The target is the type II restriction enzyme methylase subunit YeeA from Pseudomonas, possibly a single domain of it.

Target sequence: MNAVEIESAISDLALQSFDAAEFPFTFLAAFGNKDTTLKRLRAGNNNASDVPGGVLLRSNIHIAACEPGTVGETLNVLRASPATTKAKAKFILATDGQTLGSVRKPLKHRNG

Starting binder sequence: MIISIEKLADEFLSSMSKEELEALRNGKGGDYEESLTRFIEKHFPKFDIEDPDDPLAFYGLIRYVLAIQVKKKLEELEKEEQ

This is the structural model for those sequences.
Amino acid sequence: MNAVEIESAISDLALQSFDAAEFPFTFLAAFGNKDTTLKRLRAGNNNASDVPGGVLLRSNIHIAACEPGTVGETLNVLRASPATTKAKAKFILATDGQTLGSVRKPLKHRNG
Amino acid sequence: MIISIEKLADEFLSSMSKEELEALRNGKGGDYEESLTRFIEKHFPKFDIEDPDDPLAFYGLIRYVLAIQVKKKLEELEKEEQ
């Protein structure tokens, strides 16, 4: 996997006009998820998100594009989401295209 | 621990000049790649590059946050020059 290719795609995405409906999918595409994976997430297959407008990639990230000024609230909803925990998402991301809230979920040890 | 990626990105960028920010935006931040790697390892010590579901999501997320914040900082600096 090529970090330079991801950096280029992410930089291009950051220059684009923000499209809340498409952002979760274009973001995931920028770091190499296949079109078939994205199509299944878009159709609801393998998307276990319990957040309106949310996209949840199992063992990876729970993303929600949100209305301007609501990033903090949306981040808290993602953090508290049972689906985030159940799917073992490592990151959560809330964005309105101008600001972001993003958090890495802590890793758990089995003997904990 | 819950880690705010946007606050960490702001800390990383807080001492950079306009020229350094332009280098990061244009993909020419080679002088800062090692510093970025150390910064990531400091705050995300269990990054697992071998996980087939995760290896670049983490990197991609951090890069996106940096790209947005670099863009905002440069726009502010360019506005002040008018």

Nothing here has been measured: all structures and effects on binding are computed predictions.

## Mutant 1

Ile5Leu alters a residue in the binder's first helix that lies against target Phe91, Ser102 and Val103, with a backbone hydrogen bond to Ser102. Relative to the running best, for now the starting design, predicted binding is essentially unchanged. The modelled arrangement is too uncertain to assign contacts to Leu5, and Ile5 stays.

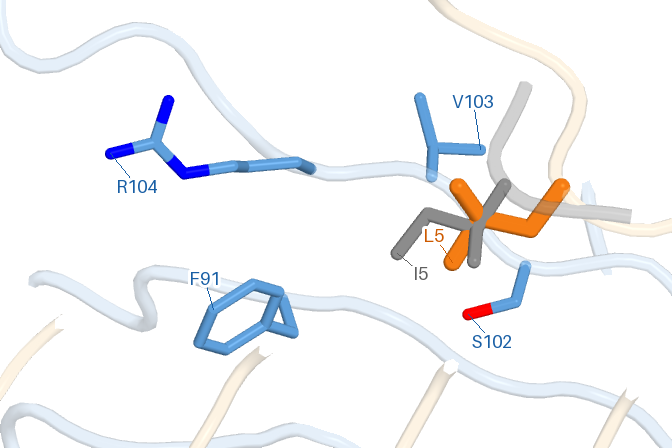
Ile5Leu near target Phe91, Ser102, Val103 and Arg104, with the old side chain gray, the new one orange and target residues blue. Throughout, dashed lines are the polar contacts of just the one model drawn; the text counts only contacts that most of the models share.

## Mutant 2

Met1Ser shortens the binder's first residue, which only grazes target Arg104 and Pro106. The mutant is expected to grip about as tightly as the running best. Serine is equally peripheral, which probably explains the indifference, and is not adopted here.

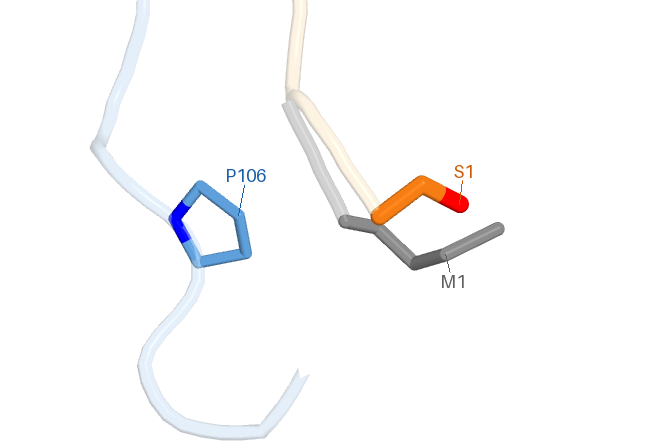
Met1Ser near target Pro106.

## Mutant 3

In Ile2Glu + Arg63Val, the binder's loop residue Ile2 starts against target Arg79 and Val103, while Arg63, in helix 4, forms a salt bridge with target Glu7. The pair is predicted to enhance affinity and becomes the running best.

Glu2 keeps the old contacts and adds salt bridges to target Arg79 and Lys105. Val63 gives up the salt bridge but rests on target Glu7 and Ile10. Either charge pairing or nonpolar packing could account for the gain.

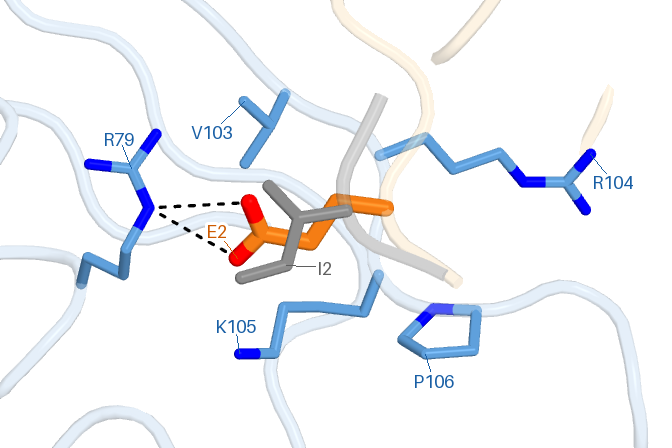
Ile2Glu among target Arg79, Val103 and Lys105.

## Mutant 4

Glu33Ile removes a negative charge in binder helix 3 that sits near the like-charged target Glu7. Predicted binding holds steady. Ile33 packs against Glu7, but the repulsion it relieves is apparently minor, so Glu33 remains.

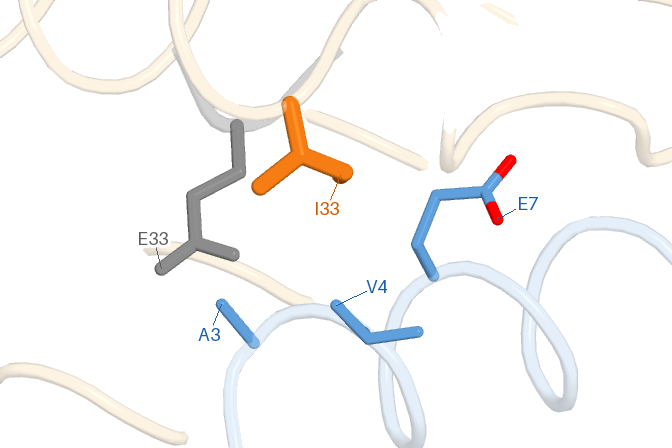
Glu33Ile near target Ala3, Val4 and Glu7.

## Mutant 5

Ile3Tyr + Val65Phe introduces two aromatic rings. The binder's loop residue Ile3 hydrogen-bonds backbone to backbone with target Arg104, and Val65, in helix 4, touches target Leu100. With both substitutions, the modelled grip is looser, and the pair is dropped.

Both interactions survive, but binder Glu2 loses its salt bridge to target Lys105. The extra bulk may disturb its surroundings, though neither ring can be singled out.

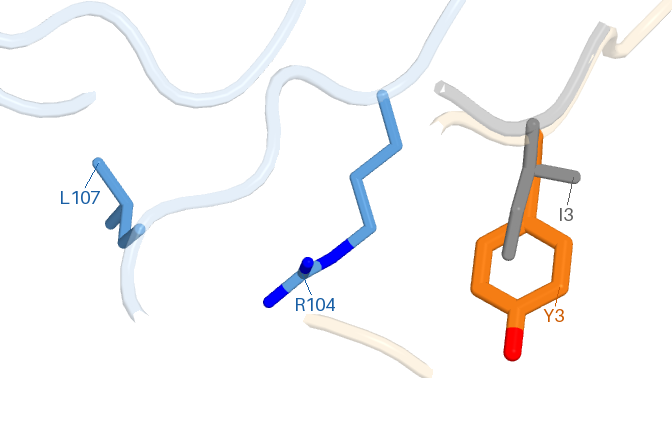
Ile3Tyr beside target Arg104 and Leu107.

## Mutant 6

Ile5Leu + Phe58Tyr changes binder Ile5, now against target Ser102 and Val103, and Phe58, which meets target Phe91 from helix 4. The prediction is affinity-neutral. Leu5 keeps its neighbours and backbone bond while also reaching Phe91, and Tyr58 packs as phenylalanine does. These conservative substitutions seem interchangeable with the originals, and neither is kept.

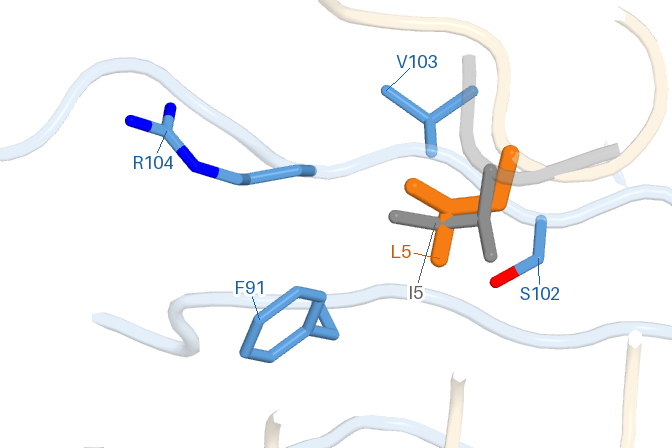
Ile5Leu beside target Phe91, Ser102, Val103 and Arg104.

## Mutant 7

Gly60Ala adds a methyl group where binder helix 4 only brushes target Ile6, Ile10 and Phe27. Predicted binding improves, making this the running best.

Ala60 nestles against target Ile10, Phe27 and Phe31. It probably fills a small hydrophobic gap, and alanine also favors a helix more than glycine does.

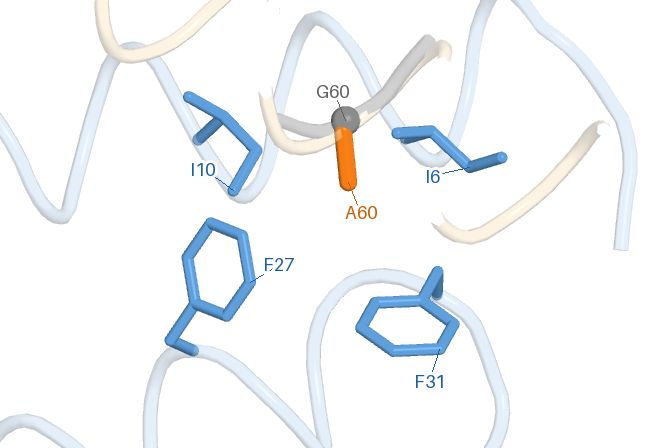
Gly60Ala among target Ile6, Ile10, Phe27 and Phe31.

## Mutant 8

Glu6Asn + Phe47Leu alters binder helix 1 and a loop. Glu6 lies on target Leu100 and Gly101 and hydrogen-bonds to the Ser102 backbone, while Phe47 leans on target Arg104. The mutant should hold on about as firmly as the running best, according to the model.

Asn6 bonds to the backbone of target Leu100 and Ser102, and Leu47 retains Arg104 and adds a backbone hydrogen bond to it. The new bonds may merely offset lost packing. The pair is set aside.

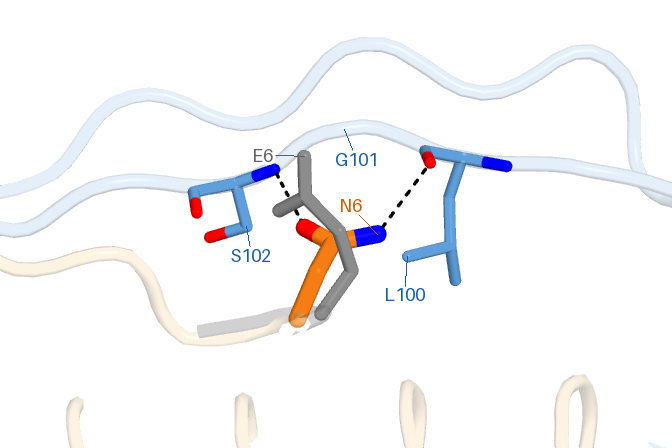
Glu6Asn along target Leu100, Gly101 and Ser102.

## Mutant 9

Ala67Leu enlarges a residue of binder helix 4 that scarcely reaches target Ala14. Its computed effect on affinity is neutral. Leu67 spreads over target Ile10, Ser11 and Ala14, so added contact alone does not guarantee a gain. Alanine stays.

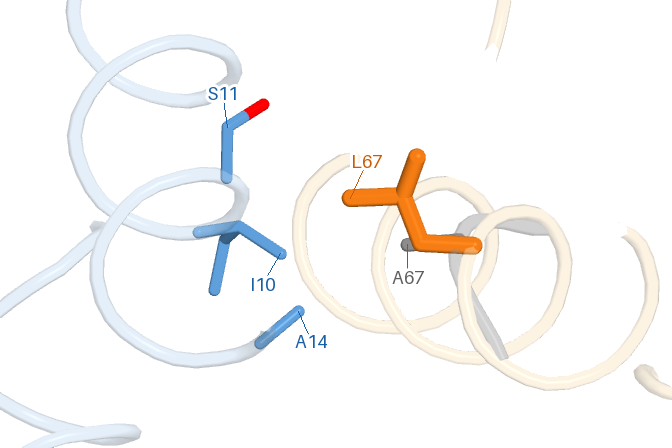
Ala67Leu facing target Ile10, Ser11 and Ala14.

## Mutant 10

Ala60Glu places a charge where binder Ala60 meets target Ile10, Phe27 and Phe31. Predicted binding deteriorates, and the substitution is discarded.

The binder shifts on the target, and Glu60 retains only Phe31. A site that suits a methyl group probably lacks both the room and the polar partners for a carboxylate.

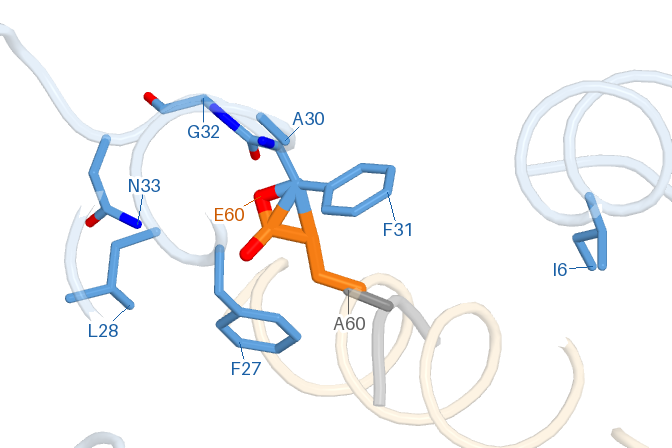
Ala60Glu near target Ile6, Phe27, Ala30 and Phe31.

## Mutant 11

Tyr64Arg replaces a ring in binder helix 4 that contacts target Ile10, Ala14, Phe23, Phe27 and Leu100. The mutant is expected to grip more loosely, so Tyr64 stays.

The binder again moves, leaving Arg64 against target Leu13, Phe27 and Ala30. A flexible, charged chain seems a poor replacement for an aromatic ring in this hydrophobic pocket.

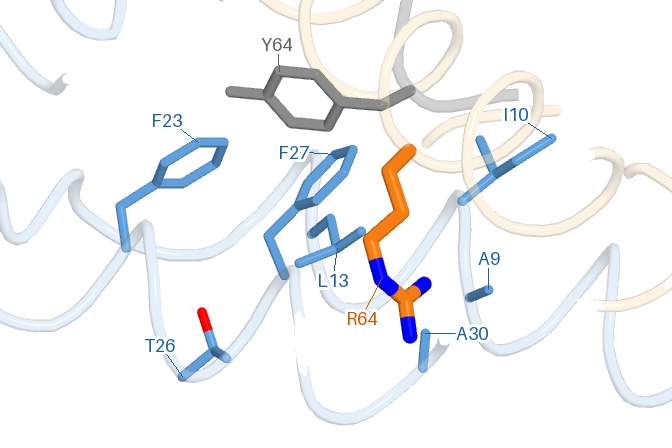
Tyr64Arg among target Ile10, Leu13, Phe23, Phe27 and Ala30.

## Mutant 12

Leu56Lys changes a residue of binder helix 4 that rests on target Ile6 and Phe31. It is predicted to be affinity-enhancing and joins the running best.

Lys56 keeps both contacts and hydrogen-bonds to the backbone of target Met1. Its hydrocarbon stem can plausibly stand in for leucine while its amine reaches a polar partner. Elsewhere, binder Lys28 gains a salt bridge to target Asp12, which may contribute.

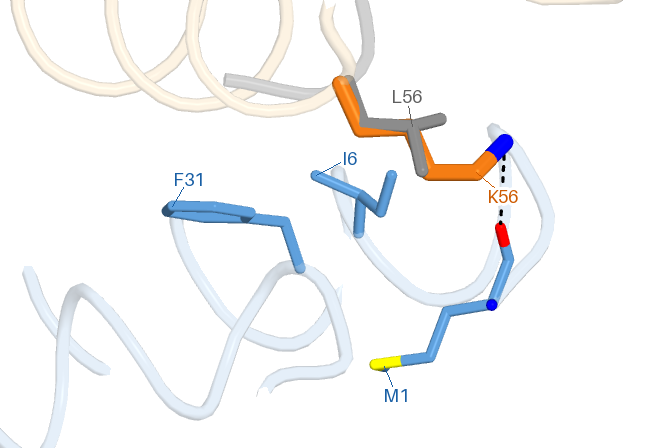
Leu56Lys beside target Met1, Ile6 and Phe31.

## Mutant 13

Ser35Leu alters a position in binder helix 3 with no consistent target contact. Predicted binding improves, and this mutant becomes the running best.

Leu35 also stays clear of the target, so contacts do not explain the result. Leucine's stronger helix preference might stabilize the binder itself.

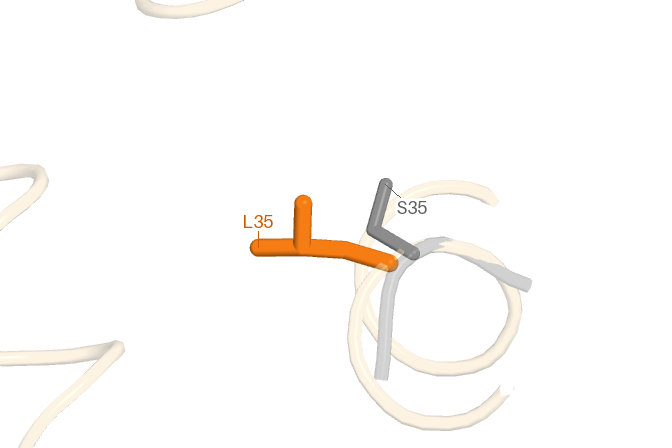
Ser35Leu, with no target residue near enough to show.

## Mutant 14

Ile3Val + Glu33Ile trims binder Ile3, which both packs against and backbone-bonds to target Arg104, and replaces Glu33, currently without a stable target contact. The modelled grip loosens, and neither substitution is kept.

Val3 keeps the bond but loses the packing, while Ile33 touches target Glu7. Since Glu33Ile alone is neutral in mutant 4, suspicion falls on Val3, although the background has changed.

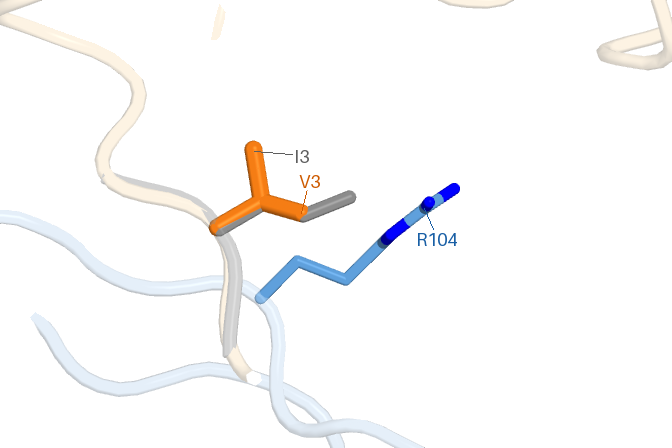
Ile3Val beside target Arg104.

## Mutant 15

Val65Ala shrinks a binder side chain that sits on target Leu100. The substitution is predicted to reduce affinity, and valine is retained.

Ala65 still touches Leu100, but binder Leu61 loses contact with target Ser102 as nearby packing rearranges. Together with mutant 5, this suggests that valine's intermediate size fits the space.

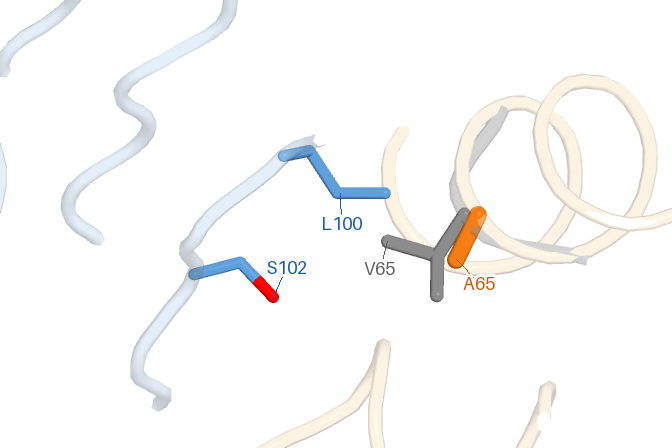
Val65Ala near target Leu100 and Ser102.

## Mutant 16

Met1Ser + Ala67Ile changes two lightly engaged binder residues: Met1 skims target Arg104 and Pro106, and Ala67 skims target Ala14. Predicted binding improves, and both enter the running best.

Ser1 remains marginal, whereas Ile67 packs on target Ser11 and Ala14. Met1Ser alone is neutral in an earlier background, so Ile67 is the likelier contributor. Because Leu67 brings no gain, any benefit may depend on isoleucine's branching or on the substitutions adopted since.

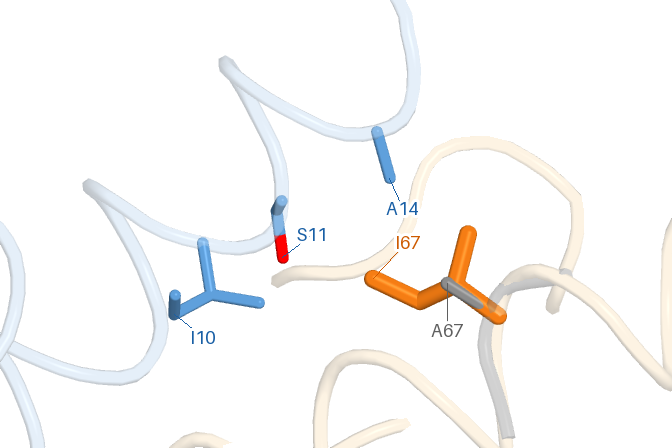
Ala67Ile facing target Ile10, Ser11 and Ala14.

## Mutant 17

Ile3Phe + Phe44Leu alters two binder loop residues that pack on target Arg104, with Ile3 also providing the backbone bond. The mutant is expected to grip far more loosely and is rejected.

Phe3 preserves both interactions, but Leu44 loses its hold on the target, and binder Glu6 loses a hydrogen bond to target Ser102. Removing the ring at 44, crowding position 3, or both could be responsible.

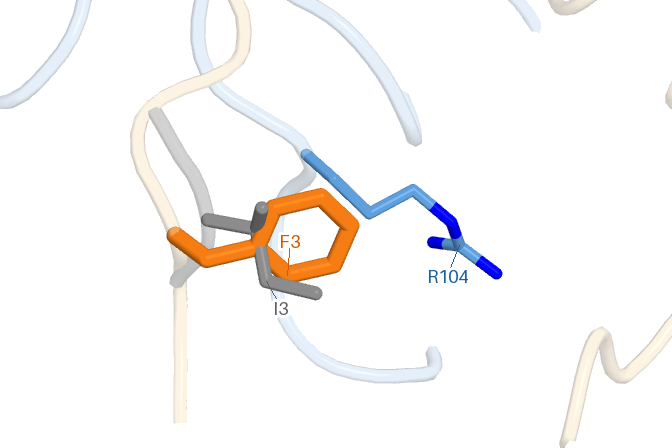
Ile3Phe beside target Arg104.

## Mutant 18

Tyr64Phe removes the hydroxyl from the binder ring lying among target Ile10, Ala14, Phe23, Phe27, Thr95 and Leu100. The prediction is affinity-neutral, so tyrosine stays. Phe64 keeps all these neighbours. Considered alongside Tyr64Arg, this suggests that the ring matters and the hydroxyl is dispensable.

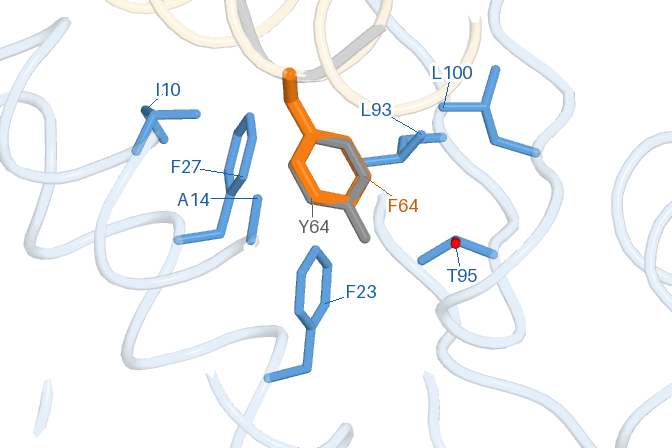
Tyr64Phe among target Ile10, Ala14, Phe23, Phe27, Thr95 and Leu100.

## What the target asks of a binder

The best design overall is mutant 16, carrying Met1Ser + Ile2Glu + Ser35Leu + Leu56Lys + Gly60Ala + Arg63Val + Ala67Ile. Its predicted binding is far better than the starting design's, and its interface is modelled with confidence.

Final binder sequence: SEISIEKLADEFLSSMSKEELEALRNGKGGDYEELLTRFIEKHFPKFDIEDPDDPKAFYALIVYVLIIQVKKKLEELEKEEQ

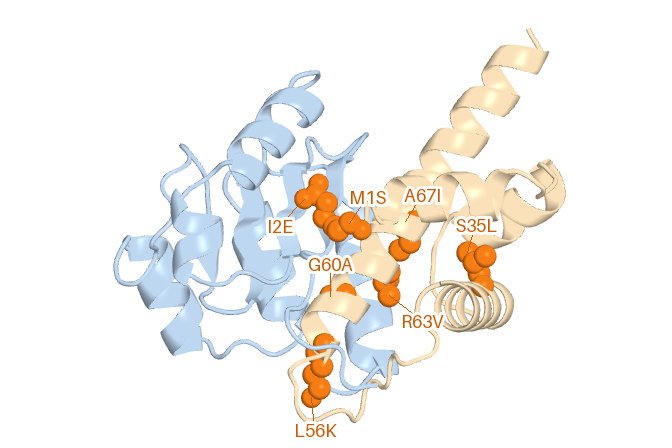
The final complex, with the target pale blue, the binder pale orange and side chains that differ from the start as orange spheres.

The predictions favor a closely fitted nonpolar face on binder helix 4, covering target Ile10, Phe27, Phe31, Phe91 and Leu100. That means alanine at 60, an aromatic ring at 64 and valine at 65, supported by Phe58 and Leu61. Val63 and Ile67 extend this face, though each arrives with another substitution.

Around that core, the models favor polar groups with partners in reach: binder Lys56 at the target Met1 backbone and, less certainly, Glu2 at target Arg79. Binder positions 3 and 5 form backbone bonds to target Arg104 and Ser102. Ile3 and Phe44 are best kept beside Arg104, although they are only ever replaced in double mutants. Away from the interface, leucine is preferred to serine at binder position 35.

The predictions disfavor glutamate at binder position 60, arginine at 64 and alanine at 65. Burying a charge in the hydrophobic core or shrinking a well-fitted side chain is what to avoid, and extra contacts alone do not assure tighter predicted binding.